# Designing a minibinder for a DUF2867 protein

The target is a DUF2867 domain-containing protein from Actinomycetes.

Target sequence: MTENSEMRPTTGSAAPVAFQQHDIDESIRAHSGMAAYDYADQFTIVTKAAASATPEEWARIALDEVAGTQGQVVWRVVLGLRLARRSAAGQVAGWPIVERGTTWITLGARSWLLSGRLVLEISDGTVSVGTFLRYESRLGGRVWAAVSPGHRRFAPELLNEATRILSARS

Starting binder: MDKREEQLEFLEEMKEQAEKIKDPKKRKEFMNLLAFAYILYKNGDDESFYALMFGVKEDIIEVLKEEKQ

Folding the sequences together gives this model.
């Protein structure tokens, strides 16, 4: 059960609200580096703050600061993803950096259950996060089916809160 | 017996079976999934609970069978 159908953003300067974008942008799909996947989604926020930070900075705020311990438990314990130590080089929130450019960053990790790619992309006043998964077993698919409703509830909140944090810094 | 009690018994039975797994890494991985199933139980998410538990049960049985060979 979601509350997306009941959100009614006001006109004017009300706080921006992230949303699920069901047509996944081709640029985000391409940056995933995952030609075949079993699951994909994208969440997008429209914000004046989009260009105020690099894709890596956005990803660190959303995935490290906002997702916090709850994110780490889901990734490391439930999904079993093999993540780096958060003090290591070449990672965001433990996720190894696969590739980065001026407008995007791609993170990747895998477990005994599934392989995953996260893409954060900044484009003309928007920030989007794409999630791409390939199931490594039938159990992986069942685990993700159980996790994904919560993921879809929390993903826009990560963007909302990251936007609030960045806006307050500027 | 009510549904909530049946769900807890299902969890306990699977924890007992997972504890028999000899490979400590596999044992931990299944125990982590059962801990997640407990969270789904607490939240009243019955559909996700049963979907996860049915898959975990099938795979635990398979692992135990392989370890006896």
């Amino acid at each position: 059960m979601t509350e997306n159908s009941e959100m009614r953003p006001t006109t004017g300067s009300a706080a921006p609200v992230a949303f699920q974008q069901h047509d996944i942008d081709e640029s985000i799909r391409a940056h995933s580096g995952m030609a075949a996947y079993d699951y994909a989604d994208q969440f997008t926020i429209v914000t004046k703050a989009a260009a105020s930070a690099t894709p890596e900075e956005w990803a660190r705020i959303a995935l490290d600061e906002v997702a916090g311990t709850q994110g780490q438990v889901v990734w490391r314990v439930v999904l079993g993803l093999r993540l780096a130590r958060r003090s290591a080089a070449g990672q965001v929130a433990g996720w190894p950096i696969v590739e980065r450019g001026t407008t995007w960053i791609t993170l990747g990790a895998r477990s005994w259950l599934l392989s995953g790619r996260l893409v954060l992309e900044i484009s003309d006043g928007t920030v989007s996060v794409g999630t791409f998964l390939r199931y490594e077993s039938r159990l992986g698919g069942r685990v993700w089916a159980a996790v994904s409703p919560g993921h879809r509830r929390f993903a826009p909140e990560l963007l909302n809160e990251a936007t609030r944090i960045l806006s307050a810094r500027s | 017996m009510d549904k909530r009690e049946e769900q807890l018994e299902f969890l306990e039975e699977m924890k007992e079976q997972a504890e028999k797994i000899k490979d400590p890494k596999k044992r931990k991985e299944f125990m982590n999934l059962l801990a997640f199933a407990y969270i789904l139980y607490k939240n009243g998410d019955d559909e996700s609970f049963y979907a996860l538990m049915f898959g975990v049960k099938e795979d635990i049985i398979e692992v135990l069978k392989e370890e006896k060979q």

All structures and binding effects here are predicted by computation, not measured in a laboratory.

## Round 1: F36→W

The binder's F36, in helix 2, rests against the target's V78, A146 and V147. Which way does predicted binding change with F36→W?

Result: It deteriorates sharply, and the starting design remains the baseline. No reliable bound arrangement emerges. Tryptophan may be too bulky for a hydrophobic patch that accommodates phenylalanine.

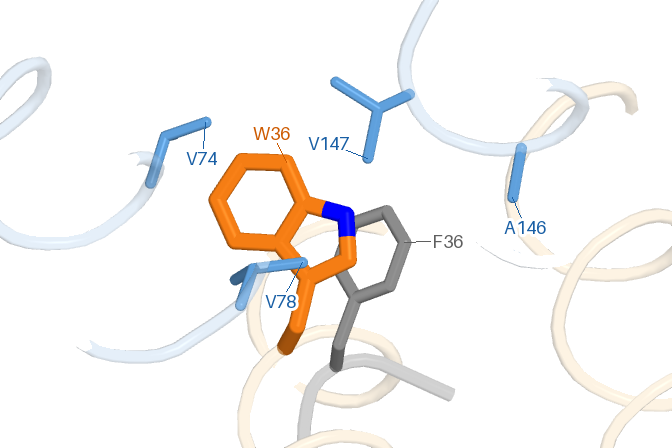
F36→W beside target V78, A146 and V147, with the old side chain gray, the new one orange and target residues blue. Only one of the repeated predictions is pictured each time, with dashes for its possible hydrogen bonds; only those that persist from model to model count as bonds in the text.

## Round 2: S48→D and F54→L

In binder helix 3, S48 touches target A146, while F54 grazes target R142. Is the predicted effect of S48→D with F54→L enhancing, neutral or detrimental?

Result: Detrimental, so neither is kept. Both positions retain their contacts. A charge against nonpolar A146 could be costly, but the two effects cannot be separated.

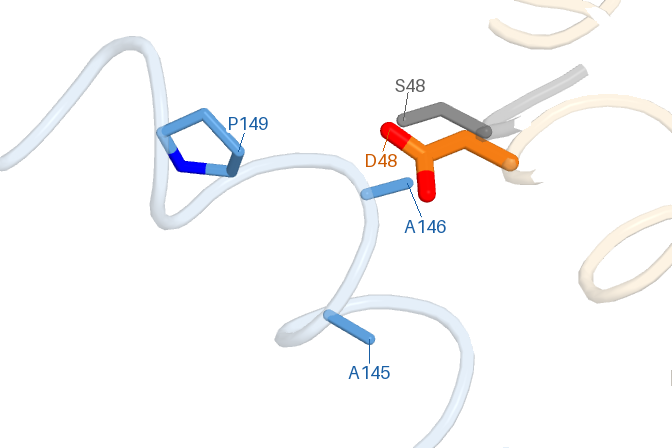
S48→D near target A145, A146 and P149.

## Round 3: V56→Y

The binder's V56, in helix 3, only brushes target L139. In what direction, if any, would V56→Y move predicted binding?

Result: Far downward, and the baseline stands. The binder finds no convincing placement, perhaps because an aromatic ring needs more room than valine leaves.

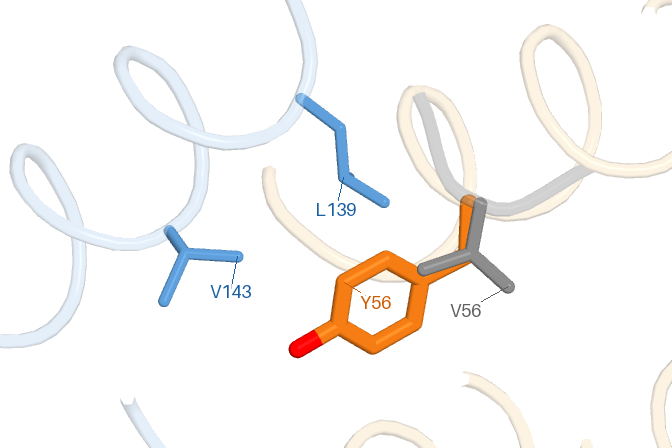
V56→Y near target L139 and V143.

## Round 4: D45→E and D59→E

The binder's loop residue D45 makes no consistent target contact, and D59 in helix 3 lies against target L139. How does predicted binding change with D45→E and D59→E?

Result: It improves greatly, and both substitutions enter the baseline. E45 forms a salt bridge with target R153, and E59 still touches L139. Binder F30 gains contact with L139 as binder L33 loses it, and binder A51 loses its backbone hydrogen bond to target R142. Glutamate's extra methylene plausibly brings R153 within reach, though either substitution could contribute to the gain.

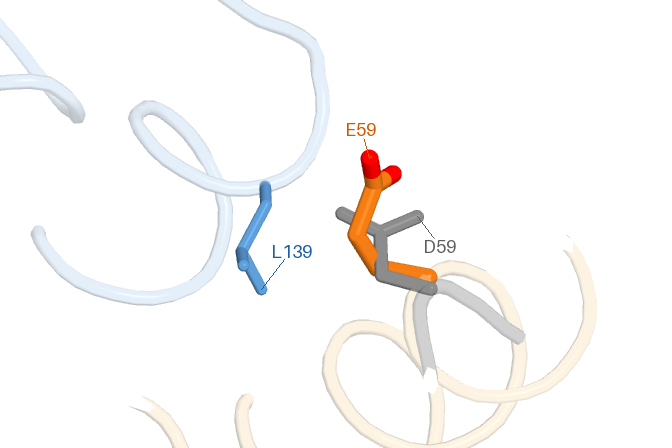
D59→E beside target L139.

## Round 5: E45→L

The binder's E45 now pairs with target R153. How would you classify the predicted effect of E45→L on affinity?

Result: Detrimental, so E45 stays. Leucine cannot form the salt bridge and finds no lasting contact in its place, which suggests that the charge pair is useful.

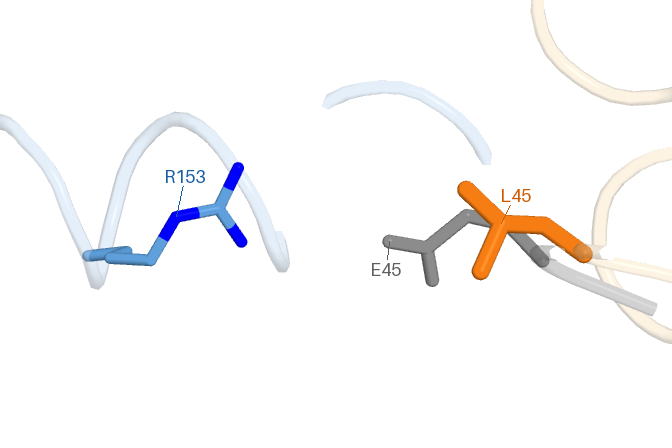
E45→L near target R153.

## Round 6: L33→I

In binder helix 2, L33 nestles against target W112 and V143. Where would L33→I move predicted binding, if anywhere?

Result: Steeply downward, and leucine is retained. I33 touches the same residues and binder A51 regains its backbone hydrogen bond to target R142, but the bridge from binder E45 to target R153 disappears. Isoleucine branches closer to the backbone, which may alter the packing enough to disturb that bridge.

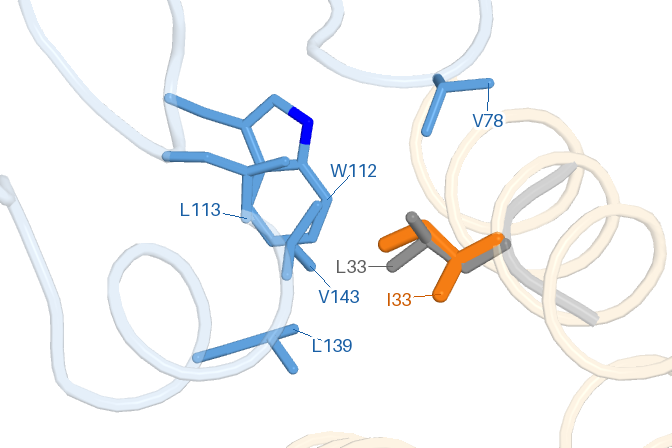
L33→I among target W112, L113, L139 and V143.

## Round 7: E45→P

This round returns to the binder's loop, where E45 bridges to target R153. What change in binding is predicted for E45→P?

Result: Binding deteriorates greatly, and the baseline is unchanged. The bridge is lost, and binder K25 ends up near the similarly positive target R82. Proline also restricts the backbone, which may explain why it costs more than leucine.

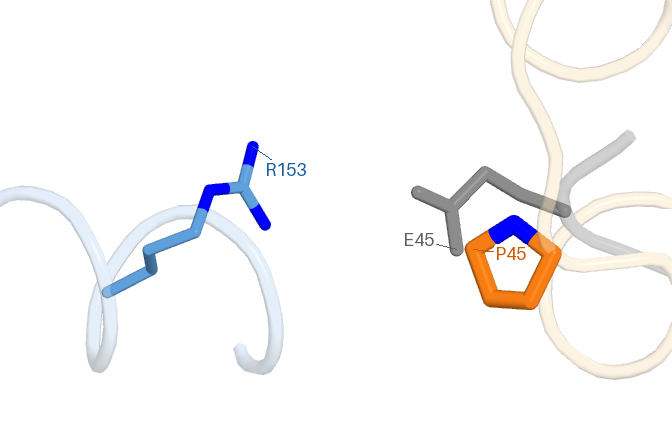
E45→P near target R153.

## Round 8: E29→R

The binder's E29, in helix 2, leans on target W112. Is E29→R predicted to be enhancing, neutral or detrimental?

Result: Enhancing, and R29 joins the baseline. Its partner is still W112, so the contacts alone do not explain the gain. One possibility is a cation–π attraction between arginine and the tryptophan ring, which glutamate cannot offer.

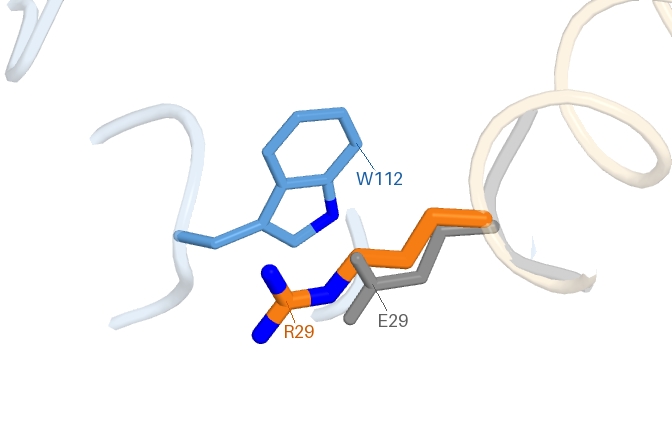
E29→R beside target W112.

## Round 9: E45→W and G55→W

Binder E45 pairs with target R153, and G55 in helix 3 skims target L139 and R142. Which way would E45→W with G55→W send predicted binding?

Result: Far downward, and both are discarded. No dependable complex is predicted. Losing the acidic side chain, crowding the space beside glycine, or both could be responsible.

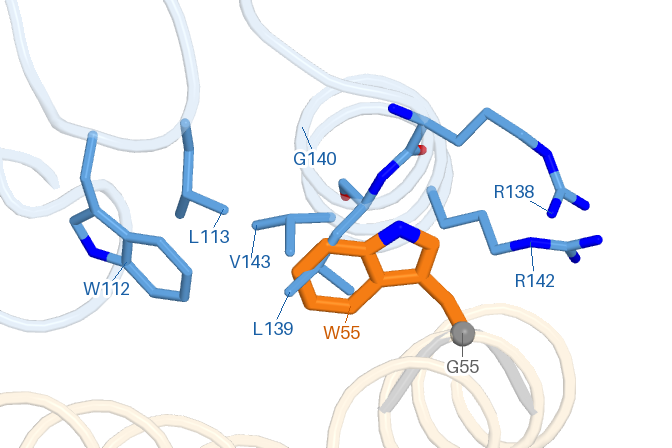
G55→W amid target R138, L139, R142 and V143.

## Round 10: L33→A and E45→D

Binder L33 contacts target W112 and V143, while binder E45 reaches target R153. How does predicted binding respond to L33→A with E45→D?

Result: It deteriorates severely, so the baseline holds. The binder has no well-defined position on the target. Shorter side chains could leave a hydrophobic gap and put R153 out of reach, but their shares of the loss are unknown.

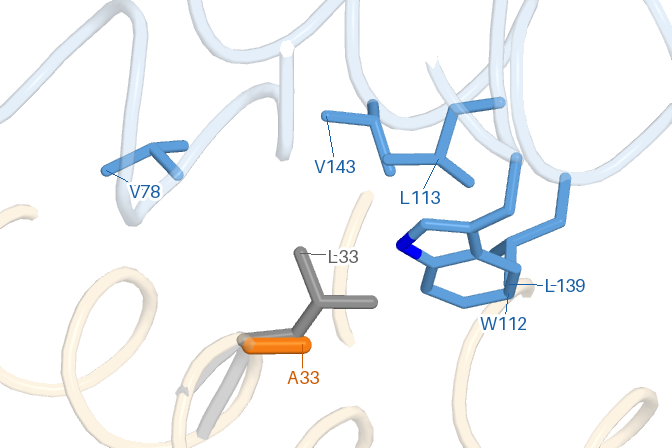
L33→A among target W112, L113, L139 and V143.

## Round 11: F36→E and E58→D

Binder F36 covers target V78, A146 and V147, and E58 in helix 3 forms a salt bridge with target R138. How would you classify the predicted effect of F36→E with E58→D?

Result: Strongly detrimental, and neither is carried forward. The binder docks differently: E36 touches target F19, Q21 and H22, hydrogen-bonding to H22's side chain and backbone, while D58 pairs with target K48. A charge probably suits the original hydrophobic patch poorly, although F36→E is not tested alone.

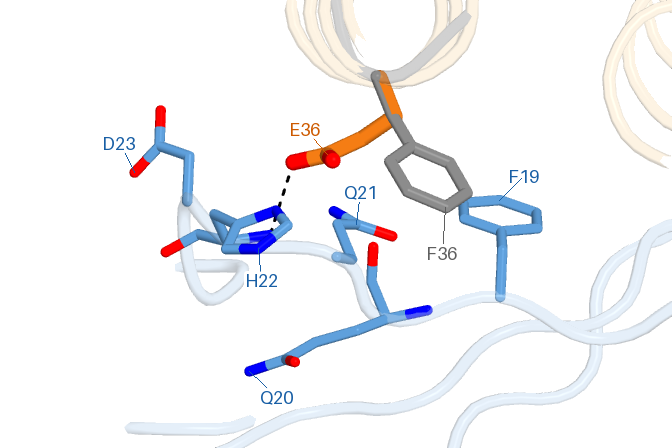
F36→E near target F19, Q21 and H22.

## Round 12: G55→A

The binder's G55 makes only glancing contact with target L139 and R142. In what direction, if any, would G55→A move predicted binding?

Result: Downward, so glycine stays. A55 presses against R142, yet the firmer contact brings no benefit. The helix may sit so close to the target here that even a methyl group intrudes.

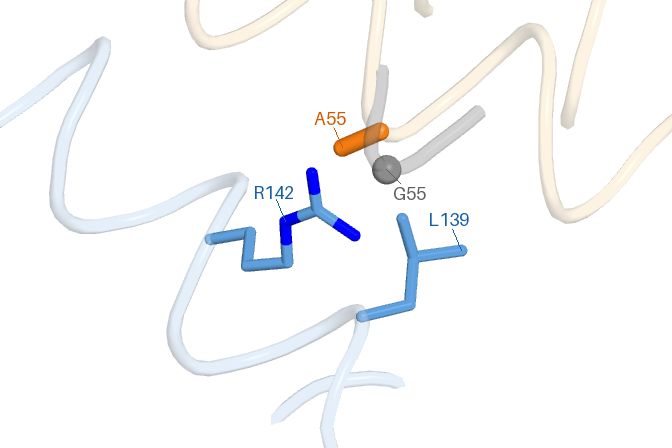
G55→A beside target L139 and R142.

## Round 13: F54→D

In the baseline, binder F54 in helix 3 has no persistent target contact. Does F54→D change predicted binding?

Result: There is no clear directional change, and the baseline keeps F54. D54 just grazes target R142 without forming a salt bridge. Tolerance of such different chemistry suggests a peripheral position.

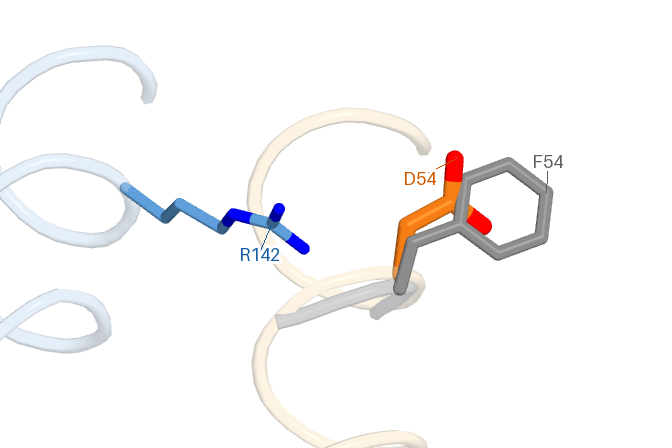
F54→D near target R142.

## Round 14: A51→I

The binder's A51, in helix 3, lightly touches target R142. Is the predicted effect of A51→I enhancing, neutral or detrimental?

Result: Enhancing, and I51 becomes part of the baseline. It settles against target R142 and A145. The larger hydrophobic side chain probably fills spare room, since the carbon stem of an arginine can serve as a packing surface.

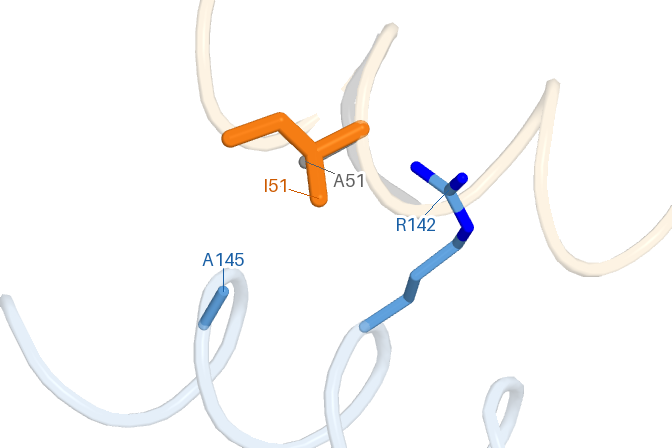
A51→I beside target R142 and A145.

## Round 15: E59→R

Binder E59 lies along target L139. Which way, if either, would E59→R move predicted binding?

Result: Sharply downward, so E59 remains. R59 still touches L139, but the binder shifts and its I51 loses contact with target A145. A longer, positive side chain may be unwelcome near the target's R138 and R142.

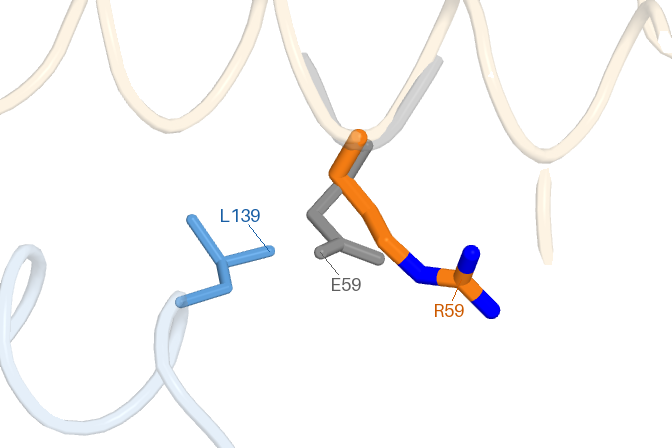
E59→R beside target L139.

## Round 16: E59→G

The same binder residue, E59, is again the starting point, resting on target L139. What happens to predicted binding with E59→G?

Result: It deteriorates, and the substitution is dropped. G59 makes no stable contact, and binder I51 again loses target A145. A new salt bridge from binder E62 to target R138 does not compensate. Glycine removes the packing surface and may also loosen the helix.

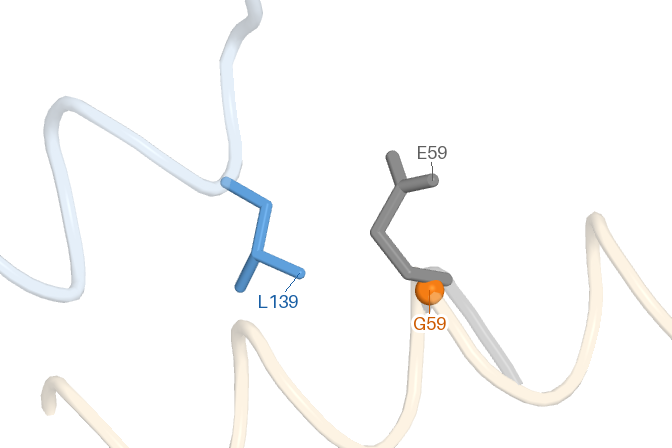
E59→G near target L139.

## Round 17: L33→Y

Binder L33 sits against target W112 and V143. How would you classify the predicted effect of L33→Y?

Result: Highly detrimental, leaving the baseline as it is. No credible docking is found. Together with the isoleucine result, this suggests that the site selects for leucine's shape as well as its hydrophobicity.

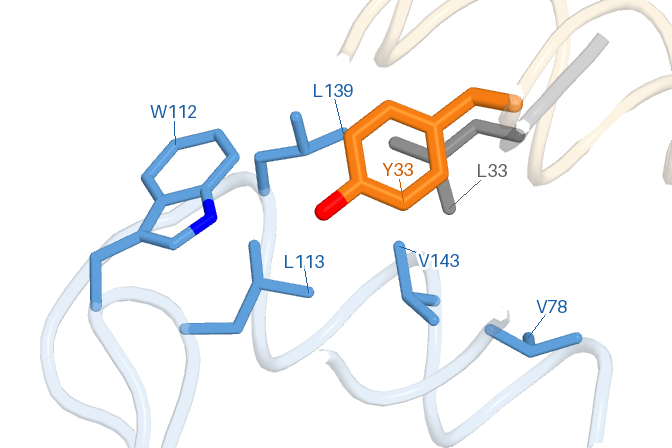
L33→Y among target W112, L113, L139 and V143.

## Round 18: E58→R

Binder E58 forms a salt bridge with target R138. In what direction, if any, would E58→R move predicted binding?

Result: It stays about where it is, and the baseline keeps E58. R58 places a positive charge near R138, while binder I51 gains a backbone hydrogen bond to target R142. Either the bridge contributes little or the new bond offsets its loss.

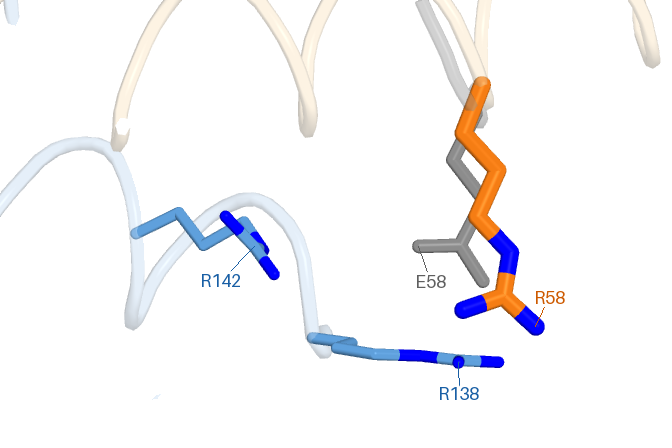
E58→R near target R138 and R142.

## The resulting design

The best design is the baseline from round 14, carrying E29→R, D45→E, A51→I and D59→E. It is predicted to bind far better than the starting design, with a confidently modelled interface.

Final binder: MDKREEQLEFLEEMKEQAEKIKDPKKRKRFMNLLAFAYILYKNGEDESFYILMFGVKEEIIEVLKEEKQ

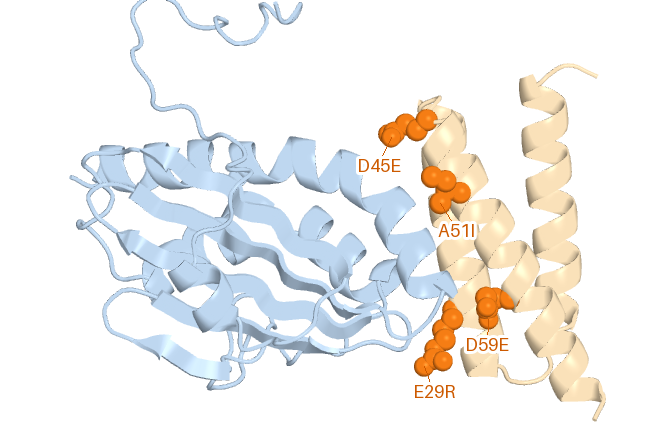
The final complex, with the target pale blue, the binder pale orange and side chains that differ from the start as orange spheres.

## What this target wants

The predictions favor a closely fitted hydrophobic center: binder L33 against target W112 and V143, and binder F36 against target V78, A146 and V147. Binder F30, N32, S48 and L52 add contacts, though none is varied alone.

Around that center, they favor arginine at binder position 29 beside target W112, isoleucine at 51 against target R142 and A145, glutamate at 45 to reach target R153, and glutamate at 59 along target L139. Binder positions 54 and 58 appear more tolerant, each accepting a very different side chain.

The predictions argue against reshaping binder L33, enlarging F36, G55 or V56, removing the charge at 45, or placing arginine or glycine at 59. An added contact is not always a gain: extra bulk is favored at 51, yet disfavored just one helical turn away at 55.